Side-chain changes in a nanobody against BML-1

The target is the C-type lectin BML-1 from Bungarus multicinctus.

Target sequence: YTCPIDWLPKNGLCYKVFSKHKTWFDAEKYCRKFKPGCHLASLHSNADAVEFSEYISDYLTGRGHVWIGLRDTKKKYIWEWTDRSRTDFLPWRKNQPDHFNNNEFCVEIVNFTGYLQWNDDNCAALRPFLCQCKY

Starting nanobody, numbered sequentially along the chain: EVQLVESGGGLVKPGGSLRLSCAASGFTFSRAFMAWFRQAPGKEREFVSAITSKGRTFYVDSVKGRFTISRDNAKNSLYLQMNSLRAEDTAVYYCAAYVPDPRYDDYIQYWGQGTLVTVSS

Modelled complex:
Amino acid sequence: YTCPIDWLPKNGLCYKVFSKHKTWFDAEKYCRKFKPGCHLASLHSNADAVEFSEYISDYLTGRGHVWIGLRDTKKKYIWEWTDRSRTDFLPWRKNQPDHFNNNEFCVEIVNFTGYLQWNDDNCAALRPFLCQCKY
Amino acid sequence: EVQLVESGGGLVKPGGSLRLSCAASGFTFSRAFMAWFRQAPGKEREFVSAITSKGRTFYVDSVKGRFTISRDNAKNSLYLQMNSLRAEDTAVYYCAAYVPDPRYDDYIQYWGQGTLVTVSS
């Protein structure tokens, strides 16, 4: 399979980080508009964490945490990927997830952890985001 | 066998400095993503700093400007220079390595045994 120019090939998929800032829901909607099978990215291994950290660091010129496709839809600490893949890798940052102020249900990879660790955050926060697509 | 051995911990007064070292063996050090974590008594282990195989660095906000991570690929060593130390920096500091394993197209995470840093009057 072949990815578009500037998309990262990995896991049989294509990934791209977008520096524009969107809410989690608008970011997912943006990813889905490319074609069927596009979503905010799911991550399943240390290889995803490390390789996406290096990719994001090379391409993202701004700052901030990066939205990924994990959400607690029912607000019960049941984390689900928008692509419906297994939730099998959860490298939470210290004291996370915490549903701070009962309004943090979307997941970001945390810039100052080298994008290695995750935080739950208010889904309305404006962040850059990582898409994945099946091509 | 992969080994990570931390050293350089000790007792220091607030405002002081320490330099931690992590000697690595059993893997290709230059290809690894390296990090420091710390764990205070009764607390969860937390991220402190990381350095990629290409030398890009990251710091948690509470240490930014005070701590400097570096690596020496010729000596298979990772370092953390800690300046302006505070009581809240008291913790066991762990070296971590994310090592590529081409057999499984994944990175395997390894931990050292830790070195204690105590910042106290």

All structures and binding outcomes here are computed rather than measured, and reflect how a structure prediction model judges each variant's interface.

Q: The binder's Y104, in CDR3, has no lasting contact with the target. What follows from Y to N at position 104?

A: Predicted binding is about the same, and the starting design remains the current lead. N104 makes no lasting contact either, which probably explains why the ring can go at little cost.

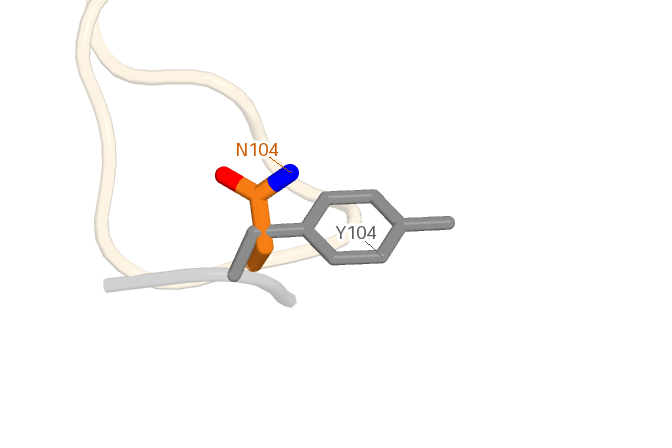
Y to N at position 104, with the old side chain gray and the new one orange; target residues, blue in other close-ups, are too distant to be drawn. Throughout, dashed lines are the polar contacts of just the one model drawn; only those that persist from model to model count as bonds in the text.

Q: Also in CDR3, Y98 rests against the target's N46, V50 and L116. How does Y to R at position 98 fare?

A: The variant is less likely to bind, by the model, and is set aside. It has no reliable placement on the target, so its contacts are unknown. A charged side chain is probably a poor partner for the nonpolar V50 and L116.

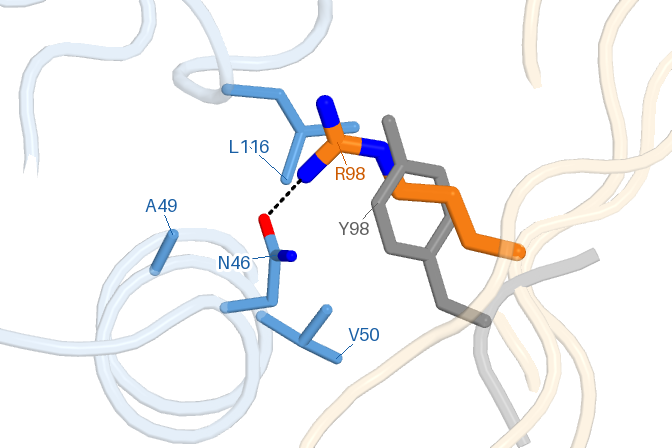
Y to R at position 98, with target residues N46, A49, V50 and L116.

Q: D106 in CDR3 forms a hydrogen bond to the backbone of target A47. What does D to Y at position 106 do?

A: It is predicted to bind worse, so D106 stays. The model cannot position this variant with confidence. A short carboxylate is well suited to accepting a backbone hydrogen bond, and a bulky tyrosine may be unable to reproduce that geometry.

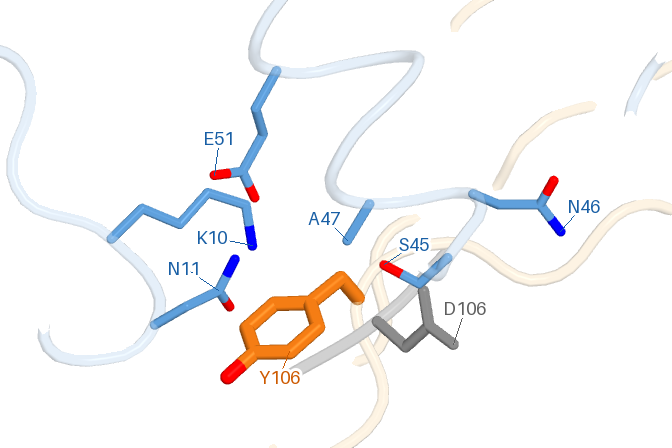
D to Y at position 106, laid onto the earlier design's pose, with target residues including S45, N46, A47 and E51.

Q: Q109, late in CDR3, only grazes the target's N46. What about Q to L at position 109?

A: This variant is predicted to bind better and becomes the current lead. L109 also only grazes N46, so the contacts do not explain the gain. Leucine might help settle the loop's shape.

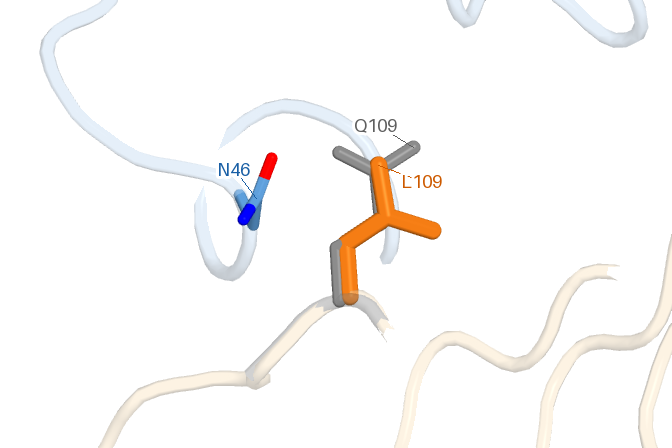
Q to L at position 109, beside target N46.

Q: F33 in CDR1 lies against target V50 and L116. What happens with F to W at position 33?

A: By the model, binding becomes far less likely, and F33 is kept. No dependable arrangement of the complex emerges. Tryptophan is aromatic too, but its larger ring system may not fit the space that phenylalanine fills.

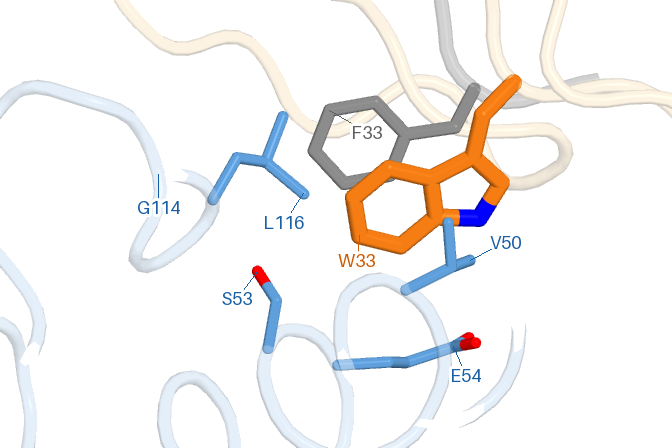
F to W at position 33, with target V50, S53, E54, G114 and L116.

Q: The binder's S53, in CDR2, brushes the target's E54. How does S to E at position 53 turn out?

A: The variant is predicted to bind far worse and is dropped. Its position on the target is uncertain. The target helix here carries E51, E54 and D58, so an added negative charge is probably repelled.

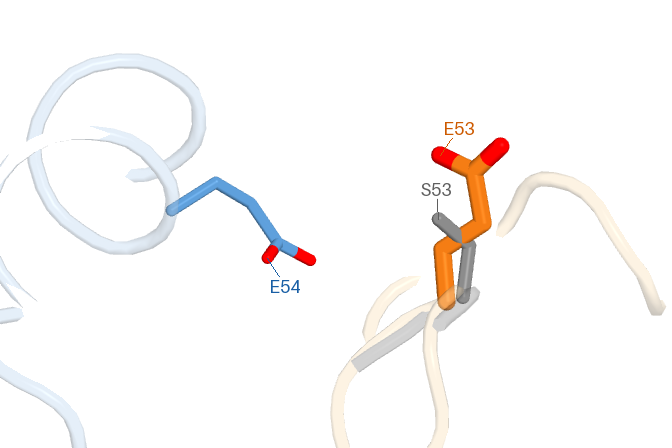
S to E at position 53, beside target E54.

Q: Y107 in CDR3 sits against target N46, A47, V50 and E51, and its backbone forms a hydrogen bond to N46. What comes of Y to R at position 107?

A: Predicted binding is far worse, so the current lead keeps Y107. The model finds no convincing way to seat the variant. Although arginine could in principle pair with E51, it probably cannot replace a broad ring lying across A47 and V50.

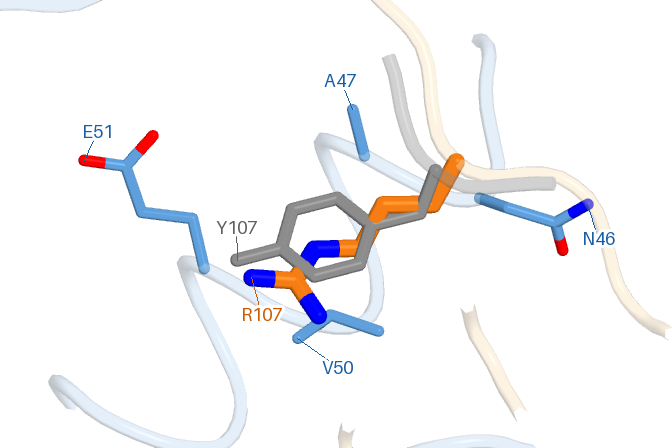
Y to R at position 107, with target N46, A47, V50 and E51.

Q: R56 in CDR2 touches target S57, forms a hydrogen bond to its backbone and makes a salt bridge with target D58. What is the effect of R to F at position 56?

A: The model finds this variant more likely to bind, and F56 joins L109 in the current lead. The ring lies against S57 and D58. Binder S53 gains backbone and side-chain hydrogen bonds to target E54, while binder E44 loses its bond to the backbone of target N95. An exposed salt bridge is often worth little, and ring packing with a better-seated CDR2 may outweigh it.

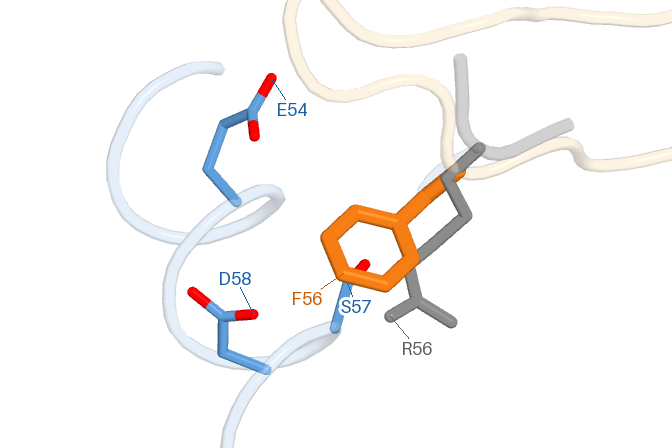
R to F at position 56, with target E54, S57 and D58.

Q: Binder S53 now forms hydrogen bonds to target E54 through both backbone and side chain. What does S to T at position 53 bring?

A: The variant is about as likely to bind, by the model, and is not carried forward. T53 preserves those bonds and also presses against E54, while binder F33 reaches the target's S53. The hydroxyl probably does the same job in either residue, with the methyl group adding little.

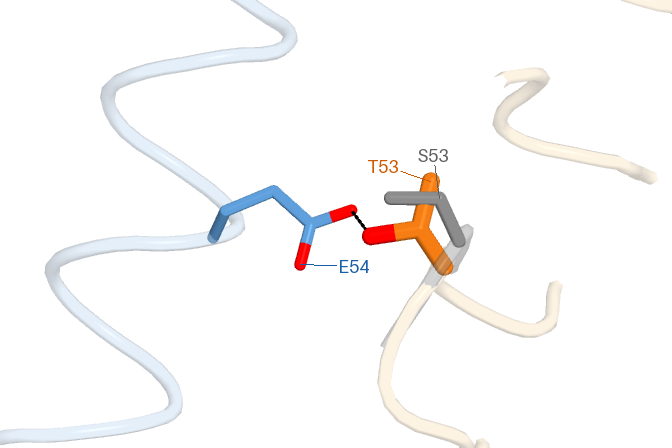
S to T at position 53, beside target E54.

Q: The binder's F56 rests on target S57 and D58. How does F to E at position 56 compare?

A: It is far less likely to bind, by the model, so F56 stays. The predicted complex is too uncertain to give contacts. Glutamate removes the ring and would put a negative charge near D58, a likely repulsion that neither arginine nor phenylalanine faces.

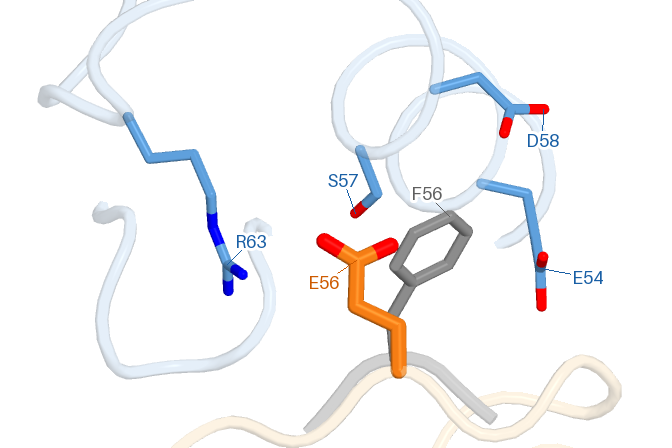
F to E at position 56, laid onto the earlier design's pose, with target E54, S57, D58 and R63.

Q: The current lead still has S53, hydrogen-bonded to target E54. What follows from S to K at position 53?

A: Binding is predicted to be better, and this variant becomes the current lead. K53 keeps the backbone hydrogen bond to E54, lies along that residue and forms a salt bridge with target E51. Binder Y107 also gains a hydrogen bond to E51. A long, positive side chain appears to complement this acidic helix, consistent with the poor result for glutamate here.

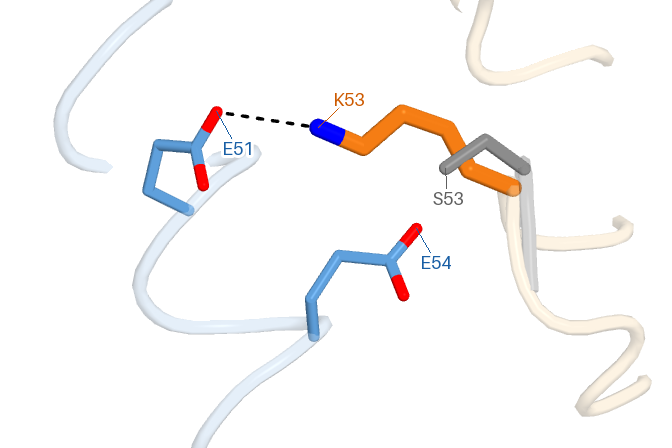
S to K at position 53, with target E51 and E54.

Q: F33 in CDR1 now touches the target's V50, S53 and L116. What about F to P at position 33?

A: The prediction is for far worse binding, and F33 is retained. P33 reaches only V50. Binder F58 gains contact with target S57 but leaves target R63, binder K54 loses its salt bridge with target D58, and binder Y107 no longer lies against target E51. Proline probably underfills the site and may distort the backbone. Taken with tryptophan, this suggests a narrow tolerance for size and shape.

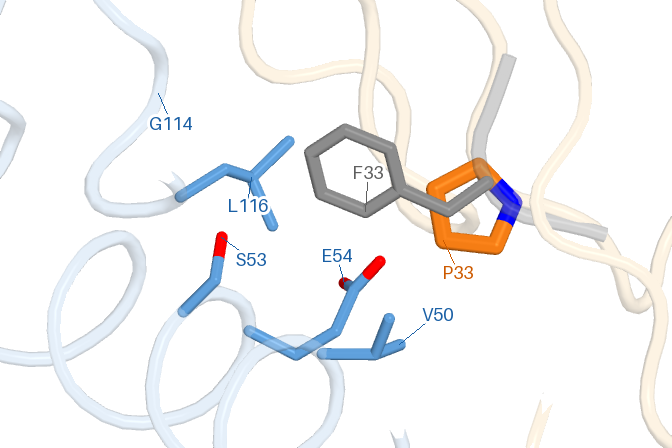
F to P at position 33, with target V50, S53, E54, G114 and L116.

Q: Binder Y107 covers target N46, A47, V50 and E51, with hydrogen bonds to N46 and E51. How does Y to M at position 107 fare?

A: The model makes this variant far less likely to bind, and it is discarded. M107 still touches N46, A47 and V50, but the hydrogen bonds and the contact with E51 disappear, as does binder K53's salt bridge to E51. Like arginine, methionine seems unable to stand in for a rigid ring tipped with a hydroxyl.

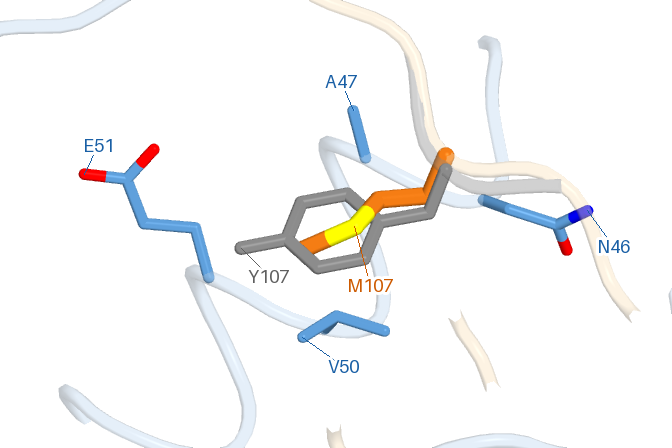
Y to M at position 107, with target N46, A47, V50 and E51.

Q: L109 in CDR3 makes only glancing contact with target N46. What happens with L to T at position 109?

A: The variant is predicted to bind far worse, so L109 remains. T109 forms a hydrogen bond to N46, but binder Y98 loses contact with that residue, and binder K53 and Y107 lose their salt bridge and hydrogen bond to target E51. A polar residue here may shift CDR3, which would also fit leucine's advantage over glutamine.

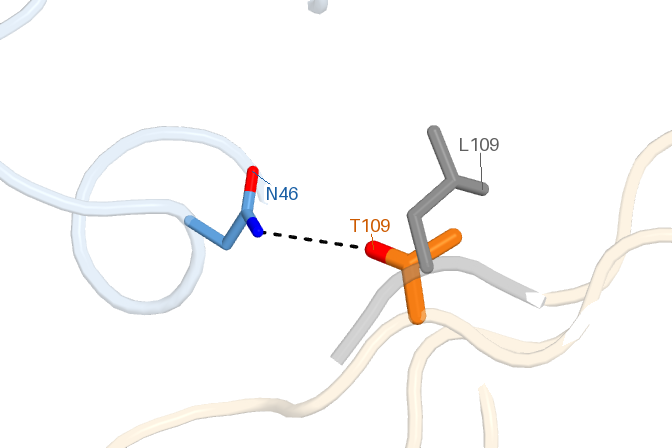
L to T at position 109, beside target N46.

Q: F29 in CDR1 makes no persistent contact with the target. What is the effect of F to V at position 29?

A: By the model, the variant is more likely to bind, and it takes over as the current lead. V29 has no persistent contact either, though binder K54 gains a backbone hydrogen bond to target E54. The effect is presumably indirect, perhaps through repacking beneath CDR1 that adjusts the neighbouring CDR2.

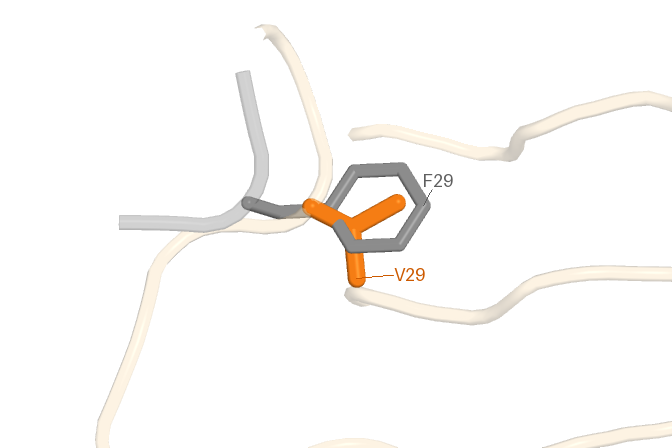
F to V at position 29, with no target residue near enough to be drawn.

Q: Binder Y98 lies against target N46, V50 and L116. What does Y to F at position 98 do?

A: Predicted binding is essentially unchanged, and Y98 stays. F98 touches the same residues. Together with the arginine result, this suggests that the ring matters here and the hydroxyl is dispensable.

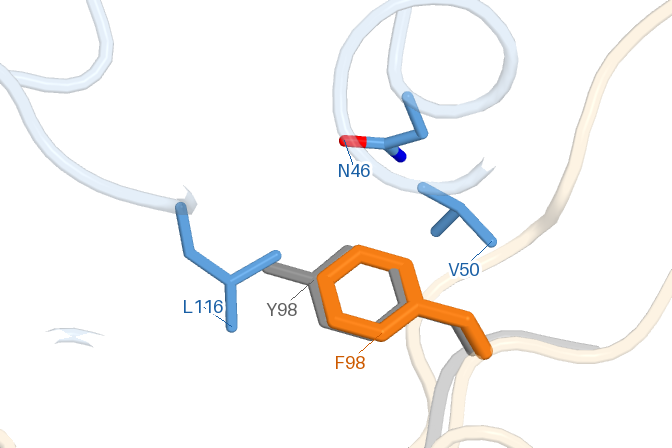
Y to F at position 98, with target N46, V50 and L116.

Q: F58 in CDR2 nestles against the target's loop residues R63, G114 and Y115. How does F to T at position 58 turn out?

A: Binding is far less likely, by the model, so F58 is kept. T58 touches only G114. Binder K54 and F56 lose their salt bridge and packing with target D58, and binder V60 parts from target F112. New contacts, from binder F33 to target E54 and from F56 to target T61 and G62, do not compensate. Threonine is probably too small to span these loops, letting the interface slip.

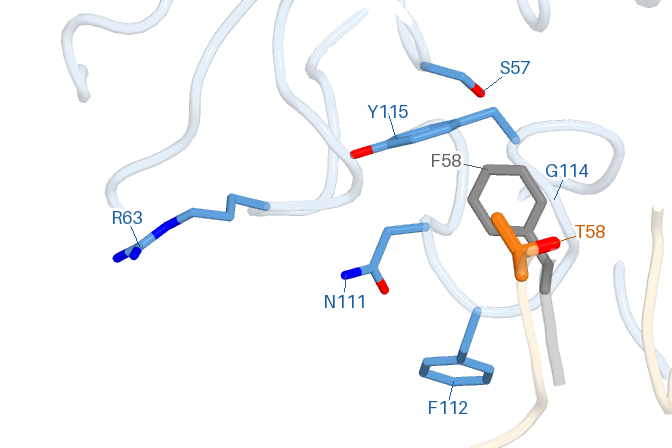
F to T at position 58, with target residues including R63, F112, G114 and Y115.

Q: T52 in CDR2 leans on target E54 and forms a hydrogen bond to it. What comes of T to S at position 52?

A: The variant is predicted to bind about equally well, and the current lead stands. S52 keeps the hydrogen bond but gives up the packing, suggesting that the methyl group contributes little.

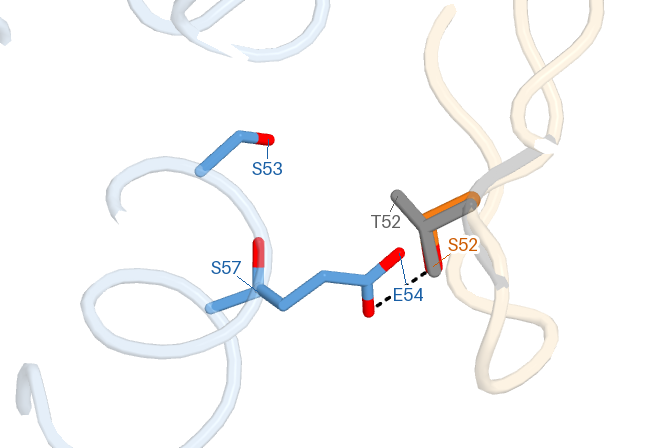
T to S at position 52, with target S53, E54 and S57.

The best design overall carries F to V at position 29, S to K at position 53, R to F at position 56 and Q to L at position 109. It is predicted to bind far better than the start, and its interface is modelled with confidence.

Final sequence: EVQLVESGGGLVKPGGSLRLSCAASGFTVSRAFMAWFRQAPGKEREFVSAITKKGFTFYVDSVKGRFTISRDNAKNSLYLQMNSLRAEDTAVYYCAAYVPDPRYDDYILYWGQGTLVTVSS

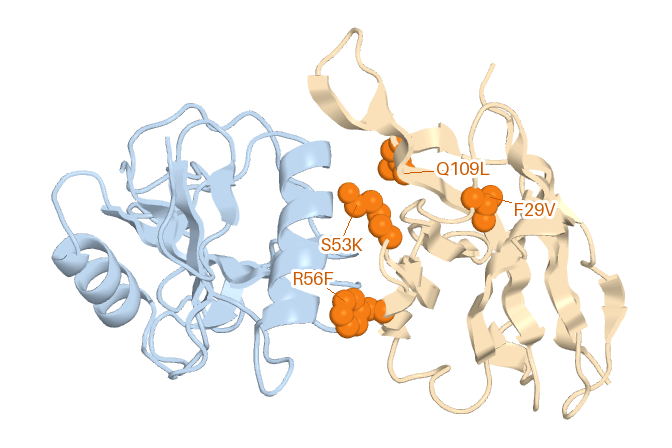
The whole final complex, with the target pale blue, the binder pale orange and the side chains that differ from the start as orange spheres.

Against BML-1, the predictions favor a binder with well-fitted aromatic rings. Around target V50 and L116, they prefer phenylalanine at binder position 33 and either tyrosine or phenylalanine at 98. Tyrosine at 107 covers the helix from target N46 to E51, phenylalanine at 56 rests on target S57 and D58, and phenylalanine at 58 spans target R63, G114 and Y115.

Along the target's acidic helix, they favor hydrogen-bond donors and well-placed positive charge: threonine or serine at binder position 52 facing E54, and lysine at 53 reaching E51. Binder K54 pairs with target D58, and binder D106 holds the target backbone at N46 and A47. In the framework, E44 and E46 meet target K94, with F47 and V60 against target F112, though no variant tests these. Leucine at binder position 109 and valine at 29 are preferred despite little or no direct contact.

The predictions argue against acidic residues at binder positions 53 and 56, tryptophan or proline at 33, tyrosine at 106, threonine at 109, and giving up the rings at 58, 98 or 107.